User: The target is a tetratricopeptide repeat protein from Lactobacillales.

Target sequence: MDEKLRQAWQLFSEGQVAQAKKLVAADFNLLTCEDDQLLNFMGYVKLVEQDYEGAIQIYQRLLTVAKKQSANELEHIAWHQLAMVYREIKQYEQALILIEKERTIIEHYFADDSLKKSSQ

Starting nanobody, numbered sequentially along the chain: QVQLQESGGGLVQPGGSLRLSCTASESLYHFFQVGWYRQISGKERELVARIWGPFTYTDYSDSVKGRFTITRDNTKNTVYLQMNSLKRGDTAVYYCNASPVRNQQIDEIWGQGTQVTVSS

Here is the predicted structure of the unmutated complex.
């Protein structure tokens, strides 16, 4: 997977999004994927495609995976990415709700002021 | 306009170390990749190191693997390149690079470059 994902990111960065997506398509199932790196990649694919409903589904899956694993670092990132999607579709009140959820994770589990500043 | 500002270049002896910094004018979470390229005189610009997505997945060129480390500080919107065991072949202009996804487009933003010279 690492080499396929490296190649997919390279194609993606060059604007070859369809080729990048096809390269990992056989390894991706939204309902069962637990690979945070692949989920992250597919989230950006959905954003470029303007498939915002798809992007939300990806980051909701990432959130589910993070909560299942009690992975606080992953969870705050999932909340941040969800907020970013809602901001892109101009649902600003929803985006604020989501960023506040990220802030709560940071404040309770990462008592480092540096993380708090970056989430704002 | 998003801006990237590099610093930390200079003259160093073979075997020495330098740390490059790249500060972005907005949150690093807005970029699907942040990283460093270099241009050795007479050659094309080449990848040195990058971070994919909001996670810590990193990618290094073979020529620097094990010697260079890319990291980030989200509170300062800064990406670092720690360069150890420097060789004369590392002499180059080093460029910070970051890529947002905006309006269905994958964009690419470059810093102005910082010179690293490895010489005795």
């Amino acid at each position: 997977m690492d080499e396929k994902l490296r190649q997919a990111w390279q194609l993606f960065s060059e604007g070859q999004v369809a080729q990048a997506k096809k390269l990992v398509a056989a390894d991706f199932n939204l309902l069962t994927c637990e690979d945070d790196q692949l989920l992250n990649f597919m989230g950006y694919v959905k954003l470029v495609e303007q498939d915002y409903e798809g992007a939300i589904q990806i980051y909701q899956r990432l959130l589910t995976v993070a909560k299942k694993q009690s992975a606080n670092e992953l969870e705050h990132i999932a909340w941040h990415q969800l907020a970013m999607v809602y901001r892109e579709i101009k649902q600003y009140e929803q985006a604020l709700i989501l960023i506040e959820k990220e802030r709560t994770i940071i404040e309770h589990y990462f008592a480092d002021d540096s993380l708090k500043k970056s989430s704002q | 306009q998003v801006q990237l500002q590099e610093s930390g270049g200079g003259l160093v002896q073979p075997g020495g170390s330098l740390r490059l910094s790249c500060t972005a004018s907005e949150s690093l979470y807005h970029f699907f990749q942040v990283g460093w390229y270099r241009q050795i005189s007479g050659k094309e610009r080449e990848l040195v190191a990058r971070i994919w997505g909001p996670f810590t997945y990193t990618d290094y060129s073979d020529s620097v693997k094990g010697r260079f480390t890319i990291t980030r500080d989200n509170t300062k919107n800064t990406v670092y390149l720690q360069m150890n065991s420097l060789k004369r072949g590392d002499t180059a202009v080093y460029y910070c690079n970051a890529s947002p996804v905006r309006n269905q487009q994958i964009d690419e933003i470059w810093g102005q470059g910082t010179q690293v010279t490895v010489s005795s």

Reply: Every structure and outcome here is computed, and none is measured in an experiment.

User: The first trial makes binder edits G53Q and I106W. What happens?

Reply: Gly53 in CDR2 grazes target Asn40 and Tyr44, while Ile106 in CDR3 rests against target Phe12, Ser13 and Val48. Predicted affinity is lower, and no reliable pose emerges. Either larger side chain may crowd the interface.

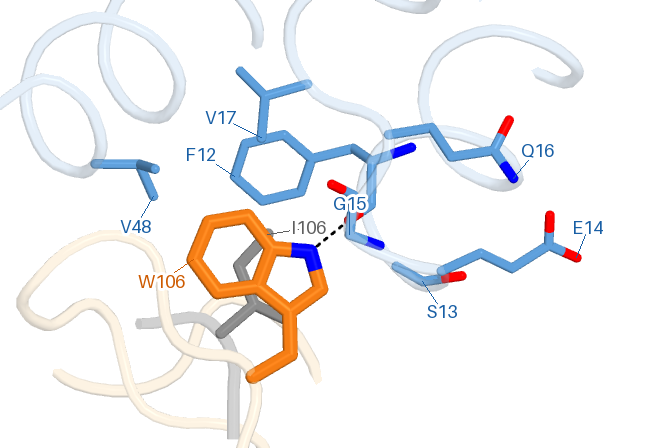
I106W is shown near target Phe12, Ser13 and Val48, with the old side chain gray, the new one orange and target residues blue. In every panel, a dashed line is a polar contact in that particular model; the description keeps to bonds found in a majority of the models.

User: What about G53N and I106F at the same positions?

Reply: The modelled interaction gets weaker here too, with no dependable placement. Crowding remains plausible, though neither position is tested alone.

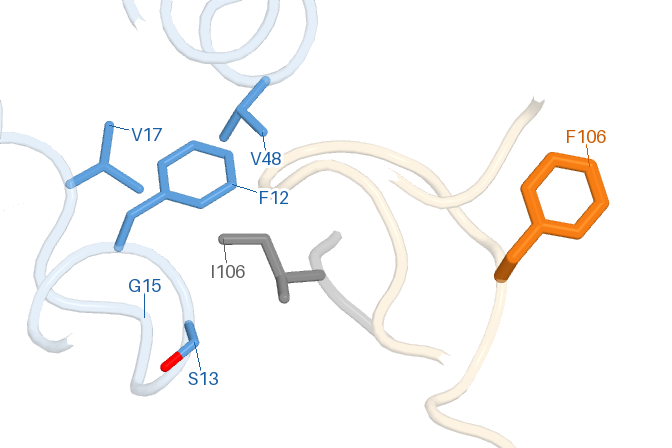
I106F is shown with target Phe12, Ser13 and Val48.

User: And Y29M with Y57W?

Reply: Tyr29 in CDR1 lies against target His80, and Tyr57 in CDR2 against target Trp9. Computed binding goes down. The pose is too uncertain to show which edit is responsible.

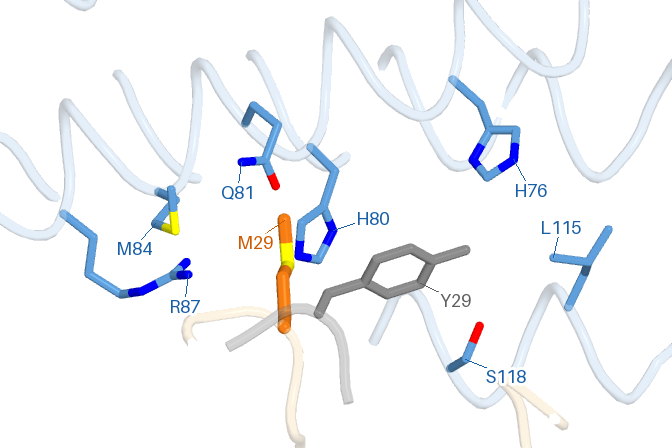
Y29M is shown near target His76, His80 and Met84.

User: What do F55I and D59L do?

Reply: In CDR2, Phe55 contacts target Asn40, Leu62, Leu74 and Ile77, and Asp59 forms a salt bridge with target Arg6. The variant is far less likely to bind, by the model, and has no trustworthy pose. Leucine cannot pair with arginine's charge, which may contribute.

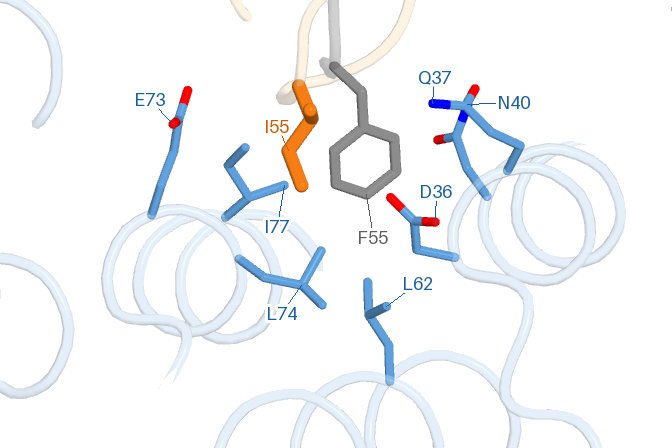
F55I is shown among target Asn40, Leu62, Leu74 and Ile77.

User: How does V101F fare alone?

Reply: Val101 in CDR3 meets target Tyr44, Leu47 and Val48. Predicted affinity is about the same, so the parent sequence stays. Phenylalanine keeps those partners, and contacts appear elsewhere, including a backbone hydrogen bond from binder Asn103 to target Glu88. This hydrophobic patch seems to accept a ring without rewarding it.

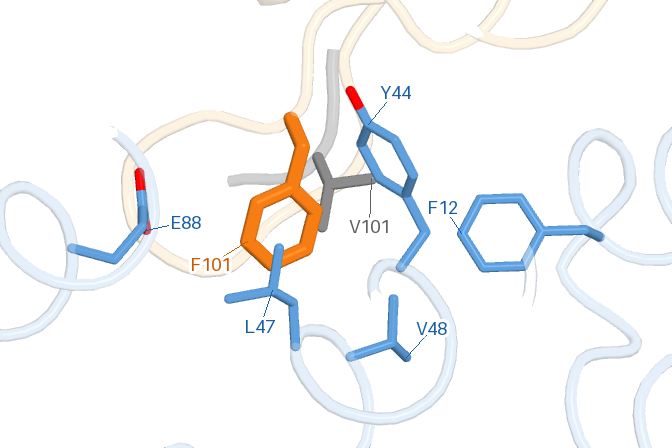
V101F is shown beside target Tyr44, Leu47 and Val48.

User: What if Y57D is the only edit?

Reply: It removes the ring that touches target Trp9, and the modelled interaction gets weaker. No convincing pose results, but a small, charged aspartate is probably a poor partner for tryptophan's broad face.

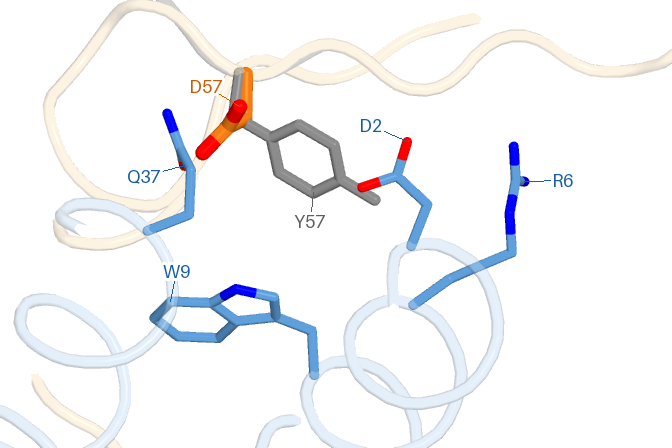
Y57D is shown with target Asp2, Arg6, Trp9 and Gln37.

User: And Y29A?

Reply: The tyrosine against target His80 shrinks to a methyl group. Computed binding goes down, and the placement is uncertain. Alanine may be too short to fill this space.

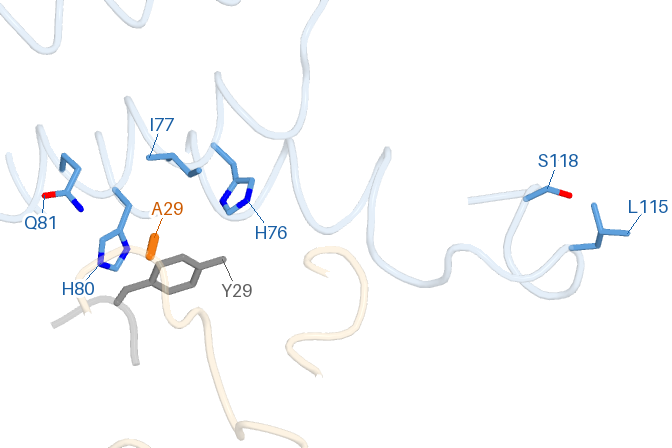
Y29A is shown near target His76, Ile77 and His80.

User: The next trial combines W52G and G53S.

Reply: Trp52 in CDR2 covers target Trp9 and Ser13, and Gly53 sits at the edge of target Asn40 and Tyr44. Predicted affinity is much lower, with no settled pose. Losing the large ring is a plausible cause, although the serine could also contribute.

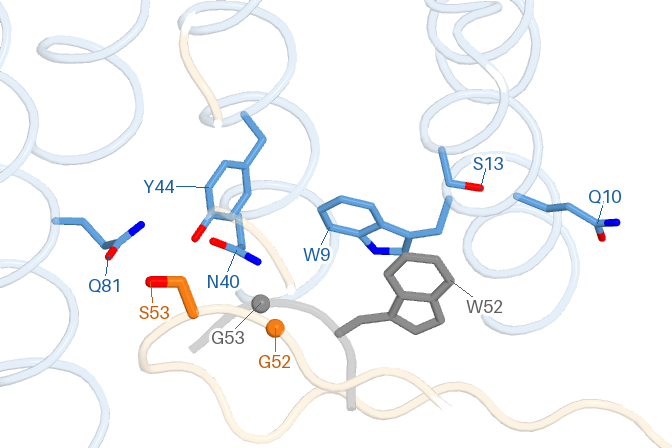
W52G and G53S are shown with target Trp9, Ser13, Asn40 and Tyr44.

User: What about W52F with Q104S?

Reply: Besides Trp52, this replaces Gln104 in CDR3, which touches target Gln50. Computed binding is essentially unchanged, and neither edit is kept. The pose shifts, Phe52 retains target Trp9, and Ser104 finds no consistent partner. A smaller ring appears sufficient at 52.

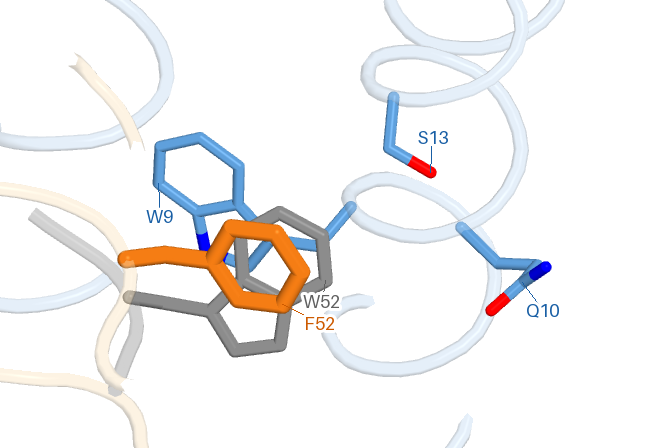
W52F is shown beside target Trp9, Gln10 and Ser13.

User: What does Y29L do?

Reply: It again replaces the tyrosine against target His80. The variant is more likely to bind, by the model, and becomes the parent sequence. Leu29 touches target Ile77 as well as His80, and its backbone hydrogen-bonds to target Tyr44. The backbone of binder Thr58 also gains a hydrogen bond to target Arg6. Leucine's compact, branched shape may seat the loop better than tyrosine while filling space that alanine leaves empty.

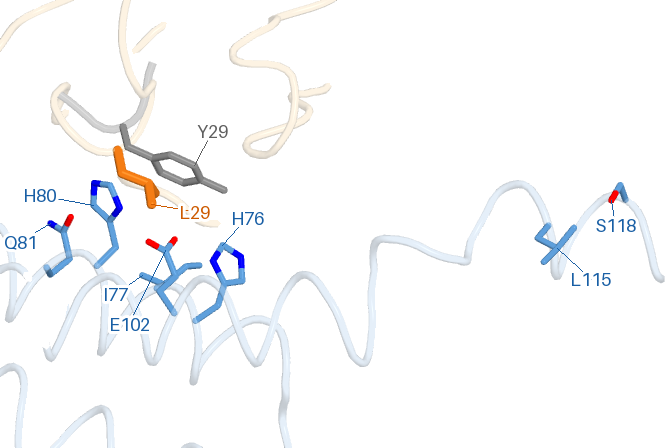
Y29L is shown near target His76, Ile77 and His80.

User: On that parent sequence, how do F31L and P54L fare?

Reply: Phe31 in CDR1 brushes target Tyr44, and Pro54 in CDR2 rests on target Asn40. The modelled interaction gets much weaker, and the binder cannot be placed reliably. Such sparse contacts don't explain the drop, but both residues may help shape their loops.

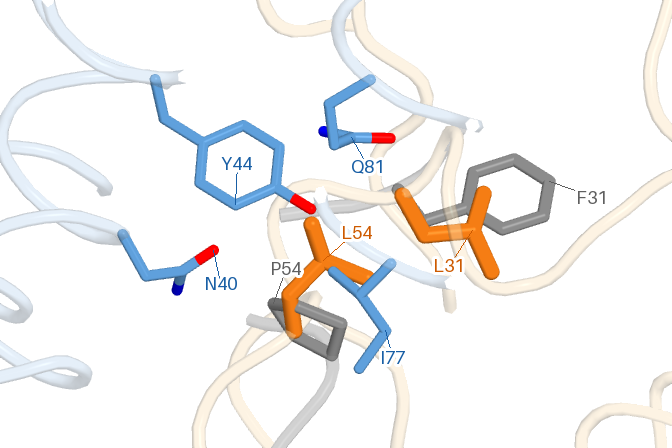
F31L and P54L are shown with target Asn40, Tyr44 and Ile77.

User: And P54K alone?

Reply: With the proline beside target Asn40 replaced, computed binding goes down. The binder adopts a different pose, where Lys54 touches target Arg87 and forms a salt bridge with target Glu88. That charge pair apparently fails to make up for the original fit.

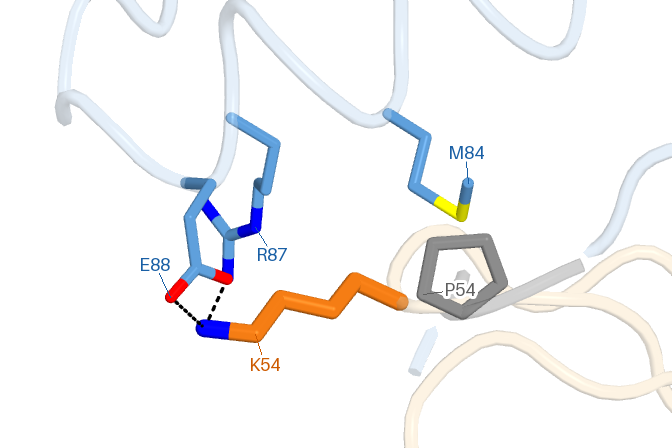
P54K is shown with target Met84, Arg87 and Glu88.

User: What happens with W52F and S99K together?

Reply: Trp52 lies against target Trp9 and Ser13, while Ser99 in CDR3 has no regular target partner. Predicted affinity is higher, and both edits enter the parent sequence. Phe52 contacts target Trp9 and Gln10, and Lys99 just reaches target Ser13. These modest changes don't clearly explain the gain, and neither edit is isolated.

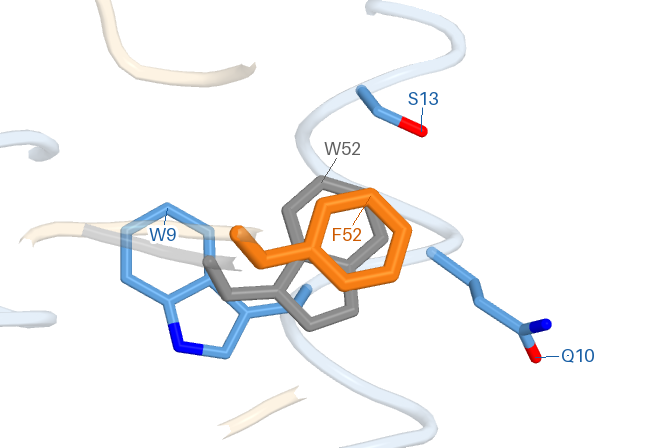
W52F is shown against target Trp9, Gln10 and Ser13.

User: Next come H30D and F55G.

Reply: His30 in CDR1 hydrogen-bonds to target His80 and touches target Met84. Phe55 now meets target Gln37, Leu74 and Ile77. The modelled interaction gets stronger, so this becomes the parent sequence.

Asp30 keeps both histidine contacts and adds a salt bridge with target Arg87. Gly55 has no lasting contact, but binder framework residues Thr75 and Lys76 reach target Phe110 and Asp112, respectively. The charge pair may help, and glycine may let the binder settle differently, though their shares cannot be separated.

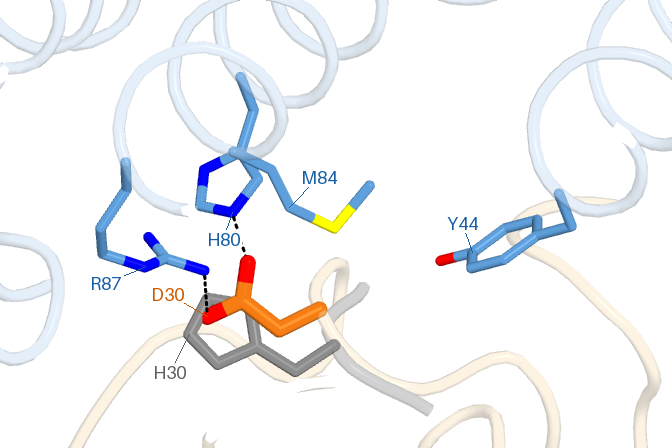
H30D is shown with target His80, Met84 and Arg87.

User: How does P54L do by itself now?

Reply: Pro54 contacts target Asn40 and Ile77. With leucine, the design is less likely to bind, by the model. Leu54 keeps both partners, but binder Lys76 loses target Asp112. Since lysine also does worse here, proline's backbone constraint may be what matters.

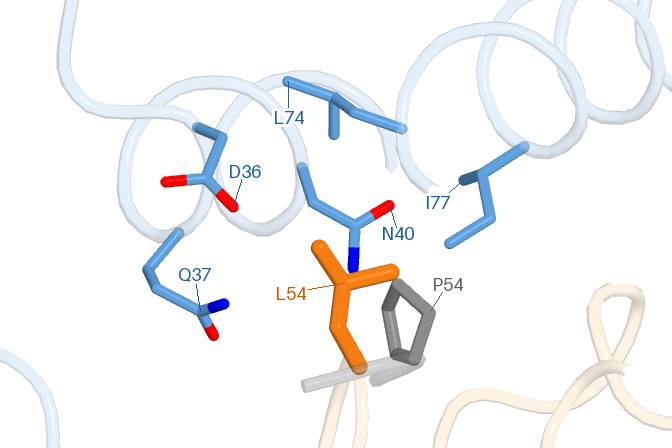
P54L is shown near target Asn40, Leu74 and Ile77.

User: And P54L together with Y57F?

Reply: Alongside Pro54, this changes Tyr57, which now hydrogen-bonds to target Asp2 and lies against Asp2, Leu5, Arg6, Trp9 and Gln37. Computed binding goes down. Leu54 adds target Asp36 to its neighbours, while Phe57 keeps the packing but lacks the hydroxyl for the hydrogen bond. P54L is already unfavorable alone, so the cost of Y57F is unclear.

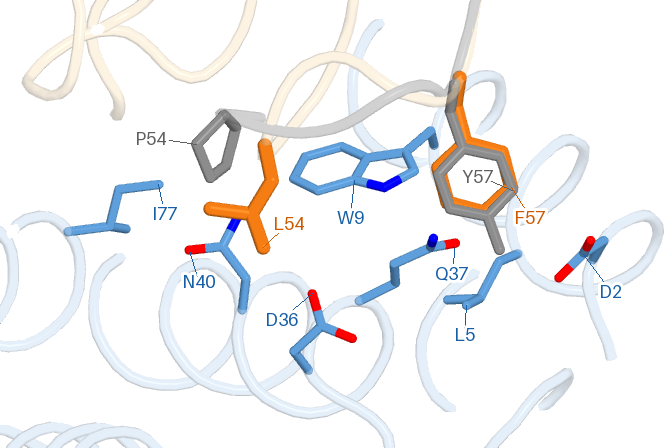
P54L and Y57F are shown with target Asp2, Trp9, Asn40 and Ile77.

User: What about D30N with Y57F?

Reply: Asp30 engages target His80, Met84 and Arg87, and Tyr57 holds the patch around target Asp2 and Trp9. Predicted affinity is far lower. The pose shifts: Asn30 stays by His80 and Met84 without the salt bridge, and Phe57 moves to target Ile106 and Leu115. Binder Phe32, Lys76 and Val101 also lose contacts. Removing two polar anchors together may let the binder slide.

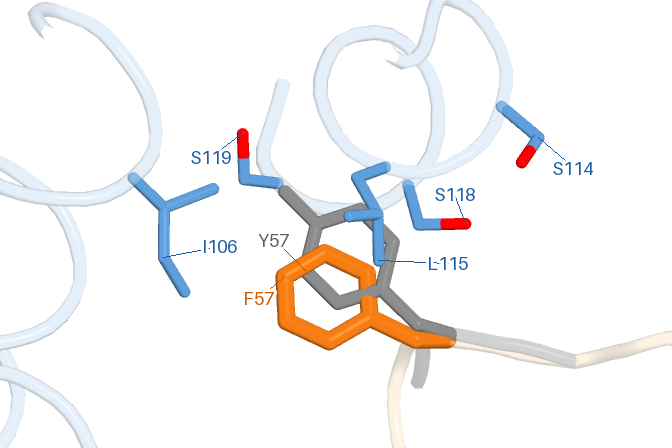
Y57F is shown near target Ile106, Ser114 and Leu115.

User: And D30G with F52D?

Reply: Asp30 pairs with target Arg87, while Phe52 covers target Trp9, Gln10 and Ser13. The modelled interaction gets much weaker. In a different pose, Gly30 has only a backbone hydrogen bond to target His80, and Asp52 has no stable partner. Losing both the charge pair and the aromatic packing probably accounts for this.

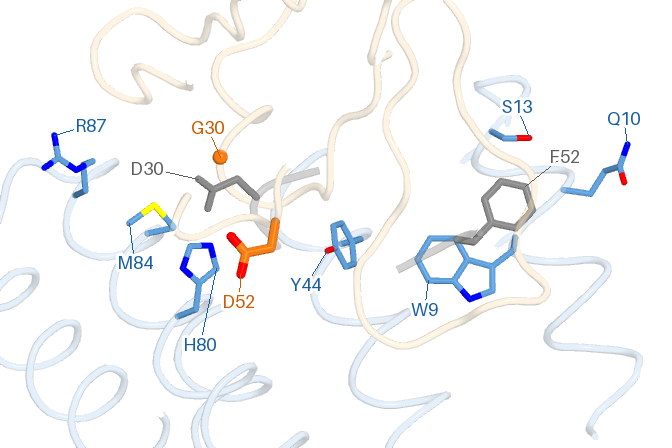
D30G and F52D are shown with target Trp9, Ser13, His80 and Arg87.

User: Which design is best overall?

Reply: The one carrying Y29L, H30D, W52F, F55G and S99K. Its predicted affinity is far higher than the starting nanobody's, and its interface is modelled with confidence.

Its sequence is: QVQLQESGGGLVQPGGSLRLSCTASESLLDFFQVGWYRQISGKERELVARIFGPGTYTDYSDSVKGRFTITRDNTKNTVYLQMNSLKRGDTAVYYCNAKPVRNQQIDEIWGQGTQVTVSS

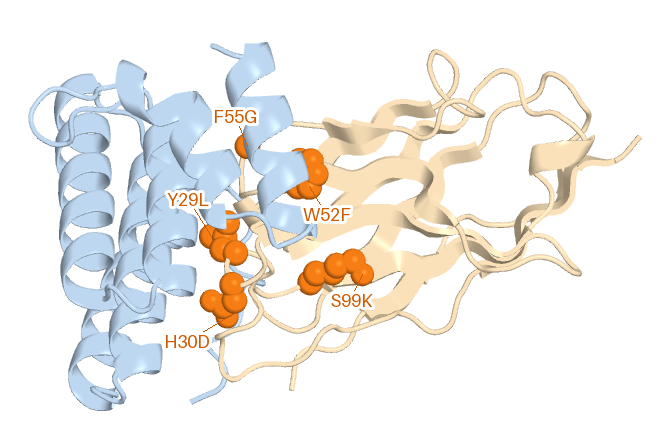
The whole final complex has the target in pale blue, the binder in pale orange and side chains that differ from the start as orange spheres.

User: What does this target want from a binder?

Reply: The predictions favor aromatic rings around target Trp9, supplied by binder Phe32, Phe52 and Tyr57, whose hydroxyl can also reach target Asp2. In CDR1, they favor leucine at 29 against target Ile77 and His80, and aspartate at 30 facing target Arg87. Backbone hydrogen bonds join binder 29 and 31 to target Tyr44, and binder 58 to target Arg6.

Proline is preferred at binder 54, while 55 can do without a side chain. At 101, valine is enough for the hydrophobic patch at target Tyr44 and Val48.

The predictions argue against alanine at 29, aspartate at 57, and leucine or lysine at 54. On the weaker evidence of paired edits, they also disfavor losing the ring at 52, removing the charge at 30, and enlarging Gly53 and Ile106 together.